Reading the interface of a nanobody designed against YdaS

The starting design is a 118-residue nanobody modelled against YdaS, a Cro-superfamily DNA-binding transcriptional regulator from Hyphomicrobiales, with all three CDR loops touching the target. Nothing here was measured: the structures and the effects on binding are computational predictions.

The target, possibly one domain of the full protein: MNVVLAFALRKAGGRIALAKKLNISPQAISQWREVPVHRVLEIERITGLSRSDLRPDIYPPHDDPRSVA

The starting nanobody: QVQLVESGGGLVQAGGSLRLSCAASRSDVRILLIGWYRQAPGKQRELVADITNSGSINYADSVKGRFTIARDNAKNTAYLQMNSLKPEDTAVYYCNALARLRRPIDLWGQGTQVTVSS

Predicted complex (target, then binder):
């Protein structure tokens, strides 16, 4: 389980709470290594973490004009 | 080596106000989400408030209408304005952030004591 997924789980209230919100079993979440592609938008809505922050490989982030190169 | 630097705790009478601050120790880190948890003696740590880089805000029900979270992205800093404080708000308040430097990092501050006397 990567850091972003672990953080998202805590933000959602834990594995059991997220499972209830997603209408799946907690055991299904236990198998995740990262936020699943088909769950990214739903987890964005639940946690407020953007799709680009949850899965930058799927949703490339926009450049922040204040970022230092 | 990124740290969260916290300030603003202390002792205050009920009905009073305090403002907590939490700043990242480096300017080149991107803060994806930042907020506070609190833990009173004998209780589980609970979320108080947080704010994402998109501006999404979440408050615990027990603090809605009394606490306000804001962030200053130019300073990589979050502020928690705590008004109408009650004795039950007495706890250690921990700043927490999901930050990105090269990789995402889950950061915790050292904690600051807030004590509200009756």

Numbering runs sequentially along each chain, with no antibody scheme. One side of the site is a helical stretch of the target. The nanobody's Leu33, Leu98 and Pro104 cover its Val3, Val4 and Phe7, while the nanobody's Asp106 and Asp50 form salt bridges with its Arg10 and Lys11, respectively. On the other side, the target's loop at Gly48 and Leu49 leads toward its Asp53, which meets the nanobody's Arg30, Leu32, Asn53 and Arg100.

All substitutions are in the nanobody. Each mutant is built on and compared with the working design, the best one so far.

Should A97V/R100W be avoided? Yes, predicted binding drops sharply. In CDR3, Ala97 only grazes the target's Phe7, while Arg100 makes a salt bridge and a backbone hydrogen bond with the target's Asp53. The mutant has no reliable modelled pose. Tryptophan cannot replace the charge, and valine adds bulk, but either could be responsible.

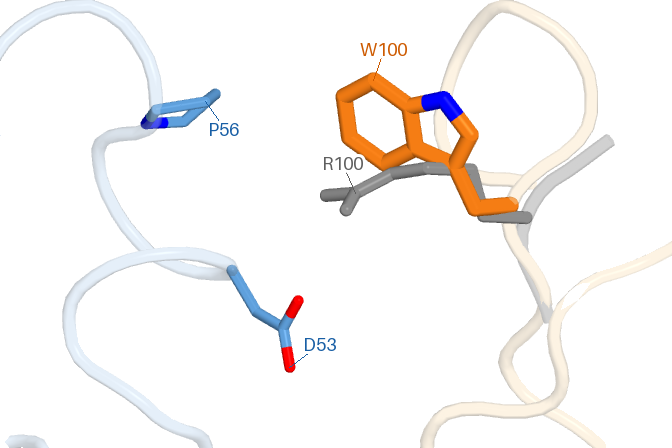
R100W near the target's Asp53 and Pro56, with the old side chain gray, the new one orange and target residues blue. Only one of the repeated predictions is pictured each time, with dashes for its possible hydrogen bonds; the description keeps to bonds found in a majority of the models.

Might the L32H/L98M mutant be expected to bind more poorly? Yes, poorer binding is expected. In CDR1, His32 keeps leucine's contact with the target's Asp53 and adds a hydrogen bond. In CDR3, Met98 still touches the target's Phe7 but trades its Leu49 for its Val4. The extra hydrogen bond is not enough to make the pair pay off.

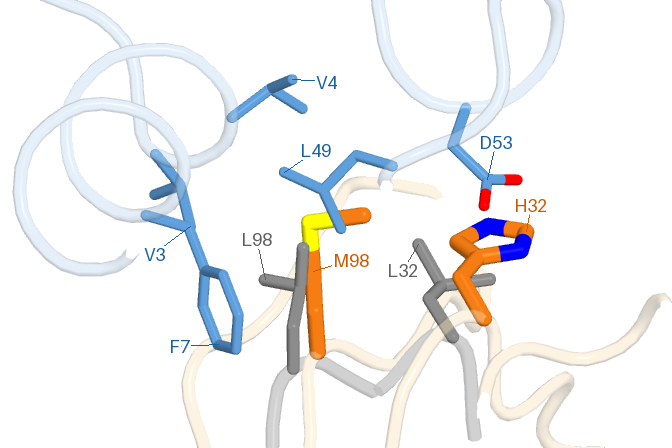
L98M and L32H with the target's Val3, Val4, Phe7, Leu49 and Asp53.

Does R100L reduce affinity? Yes, predicted affinity decreases. Leucine offers neither a charge nor a side-chain hydrogen bond to the target's Asp53, and the complex cannot be modelled with confidence. As this substitution comes alone, it suggests that Arg100 helps anchor the nanobody.

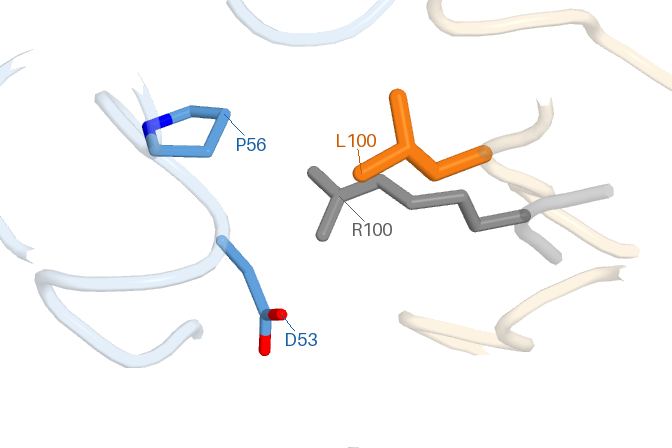
R100L near the target's Asp53 and Pro56.

Is R30Y beneficial, detrimental or neutral? Neutral, by prediction. Arg30 in CDR1 also forms a salt bridge with the target's Asp53, whereas Tyr30 makes no lasting contact. Two arginines can evidently reach the same carboxylate without mattering equally. The starting sequence remains the working design.

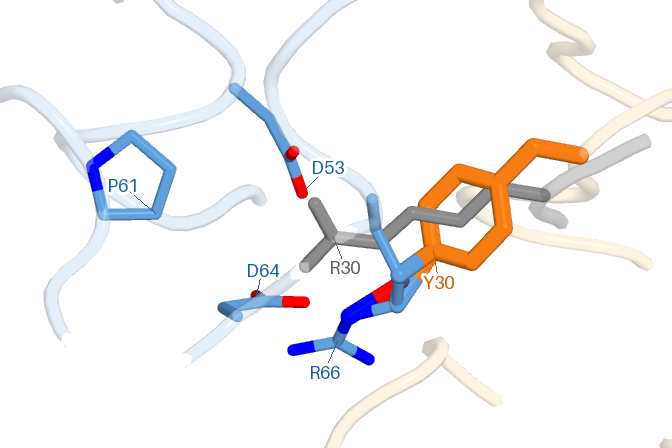
R30Y with the target's Asp53, Pro61, Asp64 and Arg66.

Would I regret ordering S56T/P104F? Not really; computed binding is about the same. In CDR2, Ser56 has no steady contact, but Thr56 touches the target's Gly48 and makes a backbone hydrogen bond with its Lys11. In CDR3, Phe104 keeps proline's contacts with the target's Val3 and Val4 and reaches its Asp53. Meanwhile the nanobody's Leu33 and Leu98 lose the target's Leu49, and framework Trp108 leaves its Arg10. Gains and losses may cancel, and neither substitution is kept.

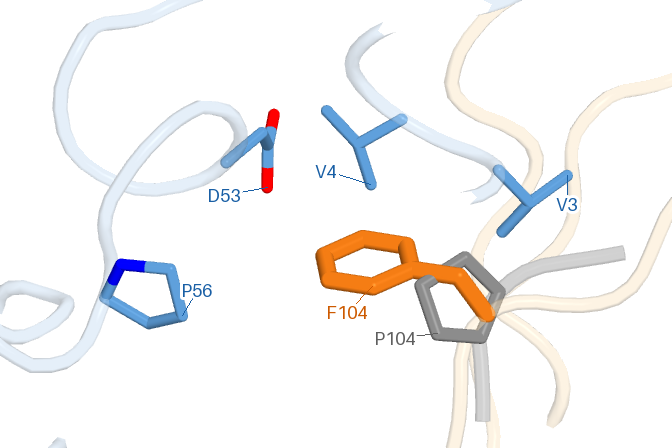
P104F with the target's Val3, Val4, Asp53 and Pro56.

Does L32H/D50E favour binding or disfavour it? The prediction strongly disfavours it. Leu32 normally rests against the target's Asp53, and Asp50 in CDR2 lies against the target's Lys11 and pairs with its charge. No dependable pose emerges for the mutant. His32 allowed one earlier, which casts suspicion on Glu50.

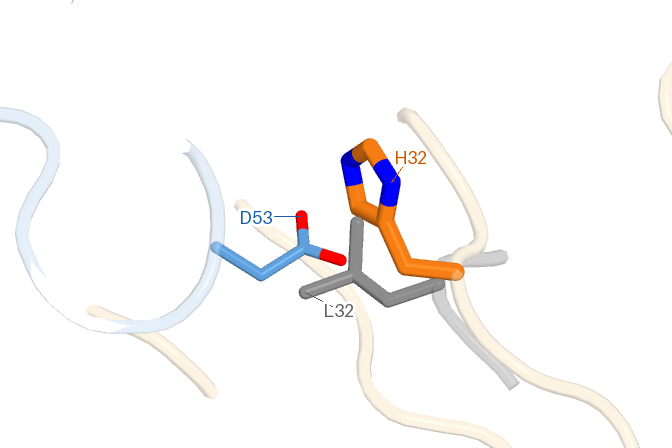
L32H beside the target's Asp53.

Should D50E on its own be avoided? Yes, modelled binding falls steeply, again without a trustworthy pose. This substitution is therefore sufficient to do the damage. Glutamate keeps the charge but is one methylene longer, so the likely lesson is that pairing with the target's Lys11 needs aspartate's shorter reach.

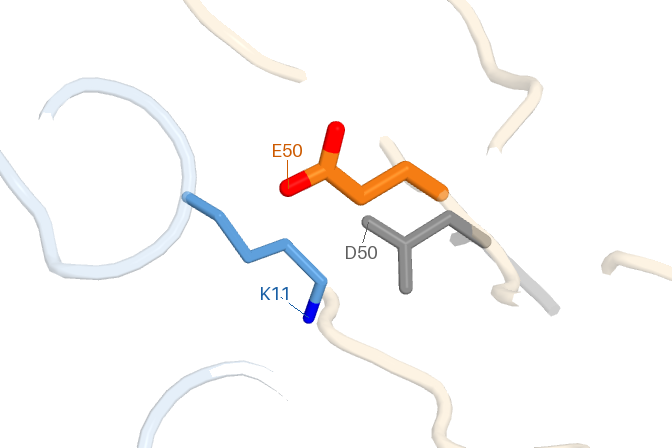
D50E beside the target's Lys11.

Might S54I be expected to bind more poorly? No; it should bind better. Ser54 in CDR2 has no consistent contact, whereas Ile54 lies against the target's Gly48. With no side chain, glycine leaves backbone that a hydrophobic group can cover. The loop also seems to settle: the nanobody's Thr52 gains a hydrogen bond to that glycine's backbone, and its Ser56 a backbone hydrogen bond with the target's Lys11. Although contacts with the target's Leu49 and the salt bridge to its Arg10 are lost, this becomes the working design.

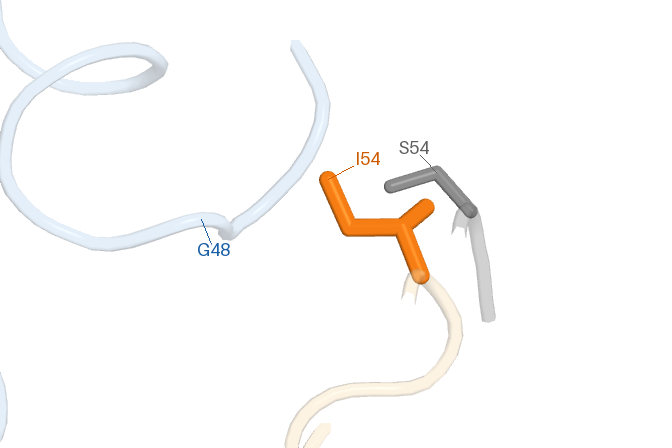
S54I beside the target's Gly48.

Does S56T/A97V reduce affinity? Yes, predicted affinity decreases greatly. Ser56 now bonds with the target's Lys11 and Ala97 still brushes its Phe7, but the mutant cannot be placed with confidence. Thr56 was tolerated in an earlier pair, while both mutants carrying Val97 fare very badly. Position 97 may need to stay small, though it is never changed alone.

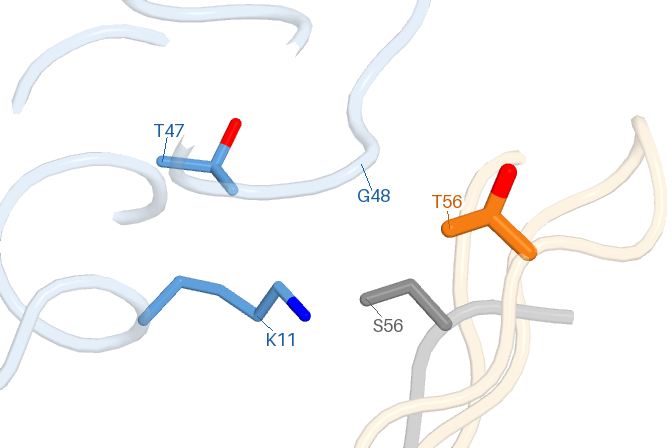
S56T with the target's Lys11, Thr47 and Gly48.

Which label fits L32F: beneficial, detrimental or neutral? Strongly detrimental, in the prediction. Phe32 touches the target's Asp53 just as leucine does. Elsewhere, the nanobody's Tyr37 gains contact with the target's Arg10, while its Ser56 and Asn96 lose the target's Lys11 and Phe7, respectively. These shifts hardly explain so large a drop; perhaps a ring fits poorly here.

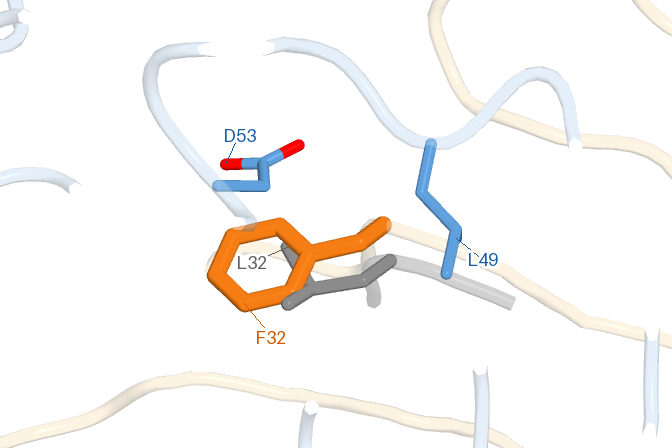
L32F with the target's Leu49 and Asp53.

Is N53S/D106E something I'd regret ordering? No, it is predicted to improve binding. In CDR2, Ser53 keeps asparagine's hydrogen bond to the target's Asp53. In CDR3, Glu106 stays against the target's Phe7 and restores the salt bridge with its Arg10. The nanobody's Leu98 also picks up the target's Val4. Glutamate's extra reach is a plausible reason for the gain, though the substitutions are not separated. Both enter the working design.

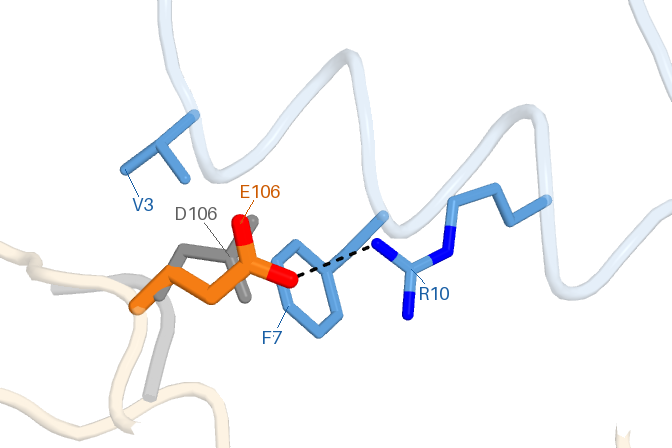
D106E with the target's Val3, Phe7 and Arg10.

Does L32I/S53H help binding or hinder it? It helps, according to the prediction. Ile32 keeps the contact with the target's Asp53, while His53 gives up serine's hydrogen bond to it and finds no steady partner. Arg100 loses its backbone hydrogen bond too, but the nanobody's Ser56 and Asn58 gain hydrogen bonds with the target's Lys11, and Arg30 now rests against the target's Asp53. The benefit may come indirectly, from how the loops sit. Both substitutions are carried forward.

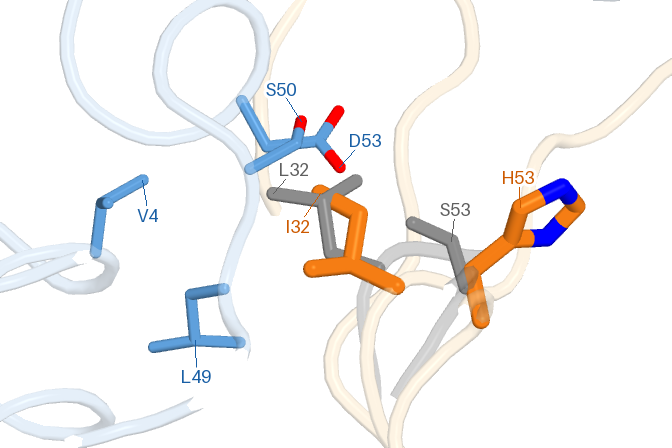
L32I and S53H with the target's Val4, Leu49, Ser50 and Asp53.

Should P104L/I105V be avoided? Yes, computed binding drops a long way. In CDR3, Leu104 touches the target's Val3 as well as the Val4 that proline covers, while Val105 loses isoleucine's faint contact with that Val3. Arg30 also loses its close fit against the target's Asp53. The contacts do not account for the size of the loss. Proline's rigidity could matter, but Phe104 was tolerated in an earlier pair, so the cause stays open.

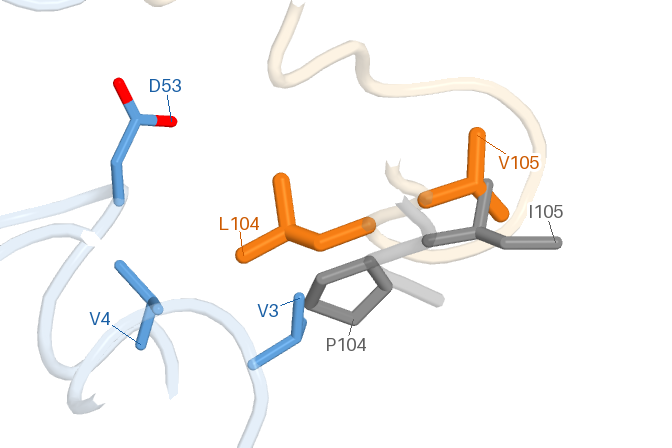
P104L and I105V with the target's Val3, Val4 and Asp53.

Might R30G/L101I be expected to bind more poorly? Yes, weaker binding is expected. Gly30 gives up the salt bridge and close contact with the target's Asp53 and merely skims its Val68. Position 101 in CDR3 makes no steady contact either way, and Leu98 loses the target's Val4. Since tyrosine was tolerated at position 30 earlier, lost charge may not be the whole story; glycine's flexibility or the change at 101 could contribute.

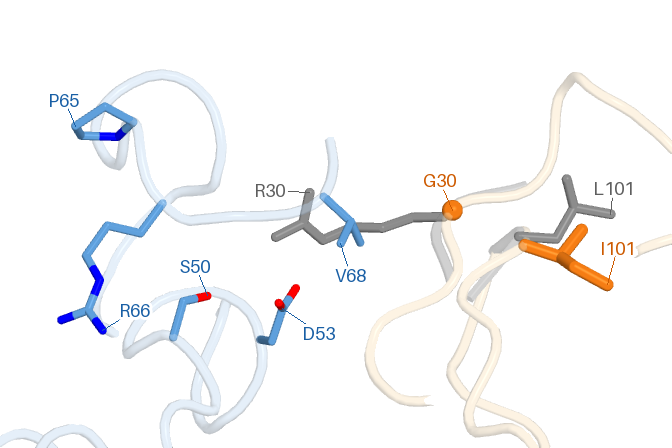
R30G and L101I with the target's Ser50, Asp53, Pro65, Arg66 and Val68.

Does I54L reduce affinity? No, predicted affinity seems steady. Leu54 covers the target's Gly48 and also reaches its Ser50, and the nanobody's Leu33 regains the target's Leu49. This spot appears to welcome an aliphatic side chain with either branching pattern. The working design keeps isoleucine.

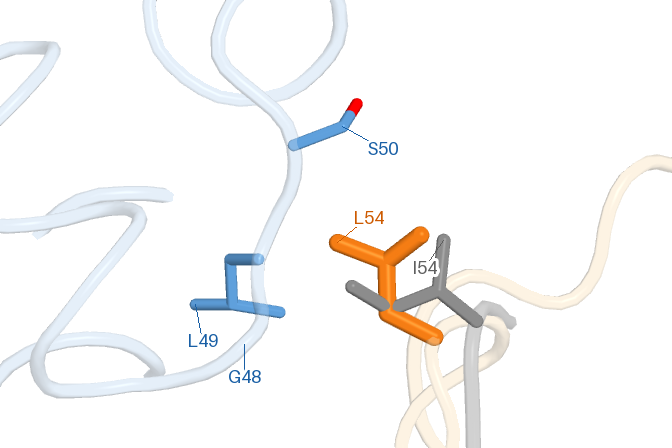
I54L with the target's Gly48, Leu49 and Ser50.

Is R100H/L101R beneficial, detrimental or neutral? It is predicted to be detrimental. Histidine, shorter and mostly uncharged, loses the salt bridge with the target's Asp53. Arg101, like the leucine before it, finds no lasting partner, and Leu98 again loses the target's Val4. Moving the arginine along by one residue apparently does not replace it.

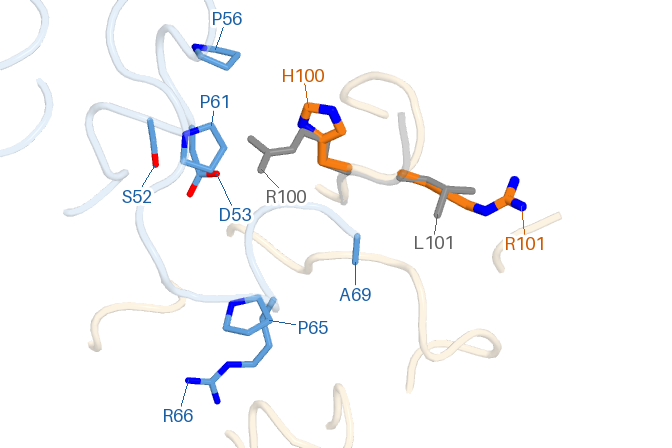
R100H and L101R with target residues including Ser52, Asp53, Pro56 and Arg66.

The best design overall carries L32I/N53H/S54I/D106E relative to the start. It is predicted to bind far better, with a confidently modelled interface.

Its sequence: QVQLVESGGGLVQAGGSLRLSCAASRSDVRIILIGWYRQAPGKQRELVADITHIGSINYADSVKGRFTIARDNAKNTAYLQMNSLKPEDTAVYYCNALARLRRPIELWGQGTQVTVSS

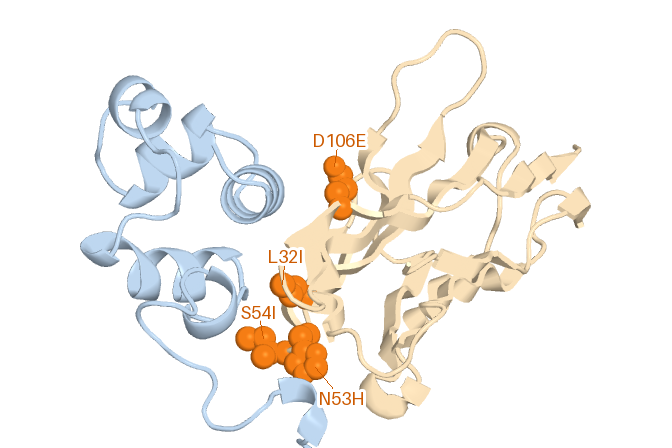
The whole final complex, with the target pale blue, the nanobody pale orange and the side chains that differ from the start as orange spheres.

For this target, the predictions favour hydrophobic cover for its Val3, Val4 and Phe7, supplied by the nanobody's Leu33, Leu98 and Pro104, with well-placed charges around it. They favour a short aspartate at nanobody position 50 for the target's Lys11 and an arginine at 100 for its Asp53. Glutamate at 106 appears to suit its Arg10. Isoleucine or leucine at 54 covers its Gly48, supported by hydrogen bonds from the nanobody's Thr52, Ser56 and Asn58. Position 32 seems best kept aliphatic, while the hydrogen bond from position 53 and the salt bridge from 30 look negotiable.

The predictions argue against lengthening Asp50, replacing Arg100 or putting phenylalanine at 32. With less certainty, because they come only in pairs, they also argue against A97V, R30G/L101I, L32H/L98M and P104L/I105V.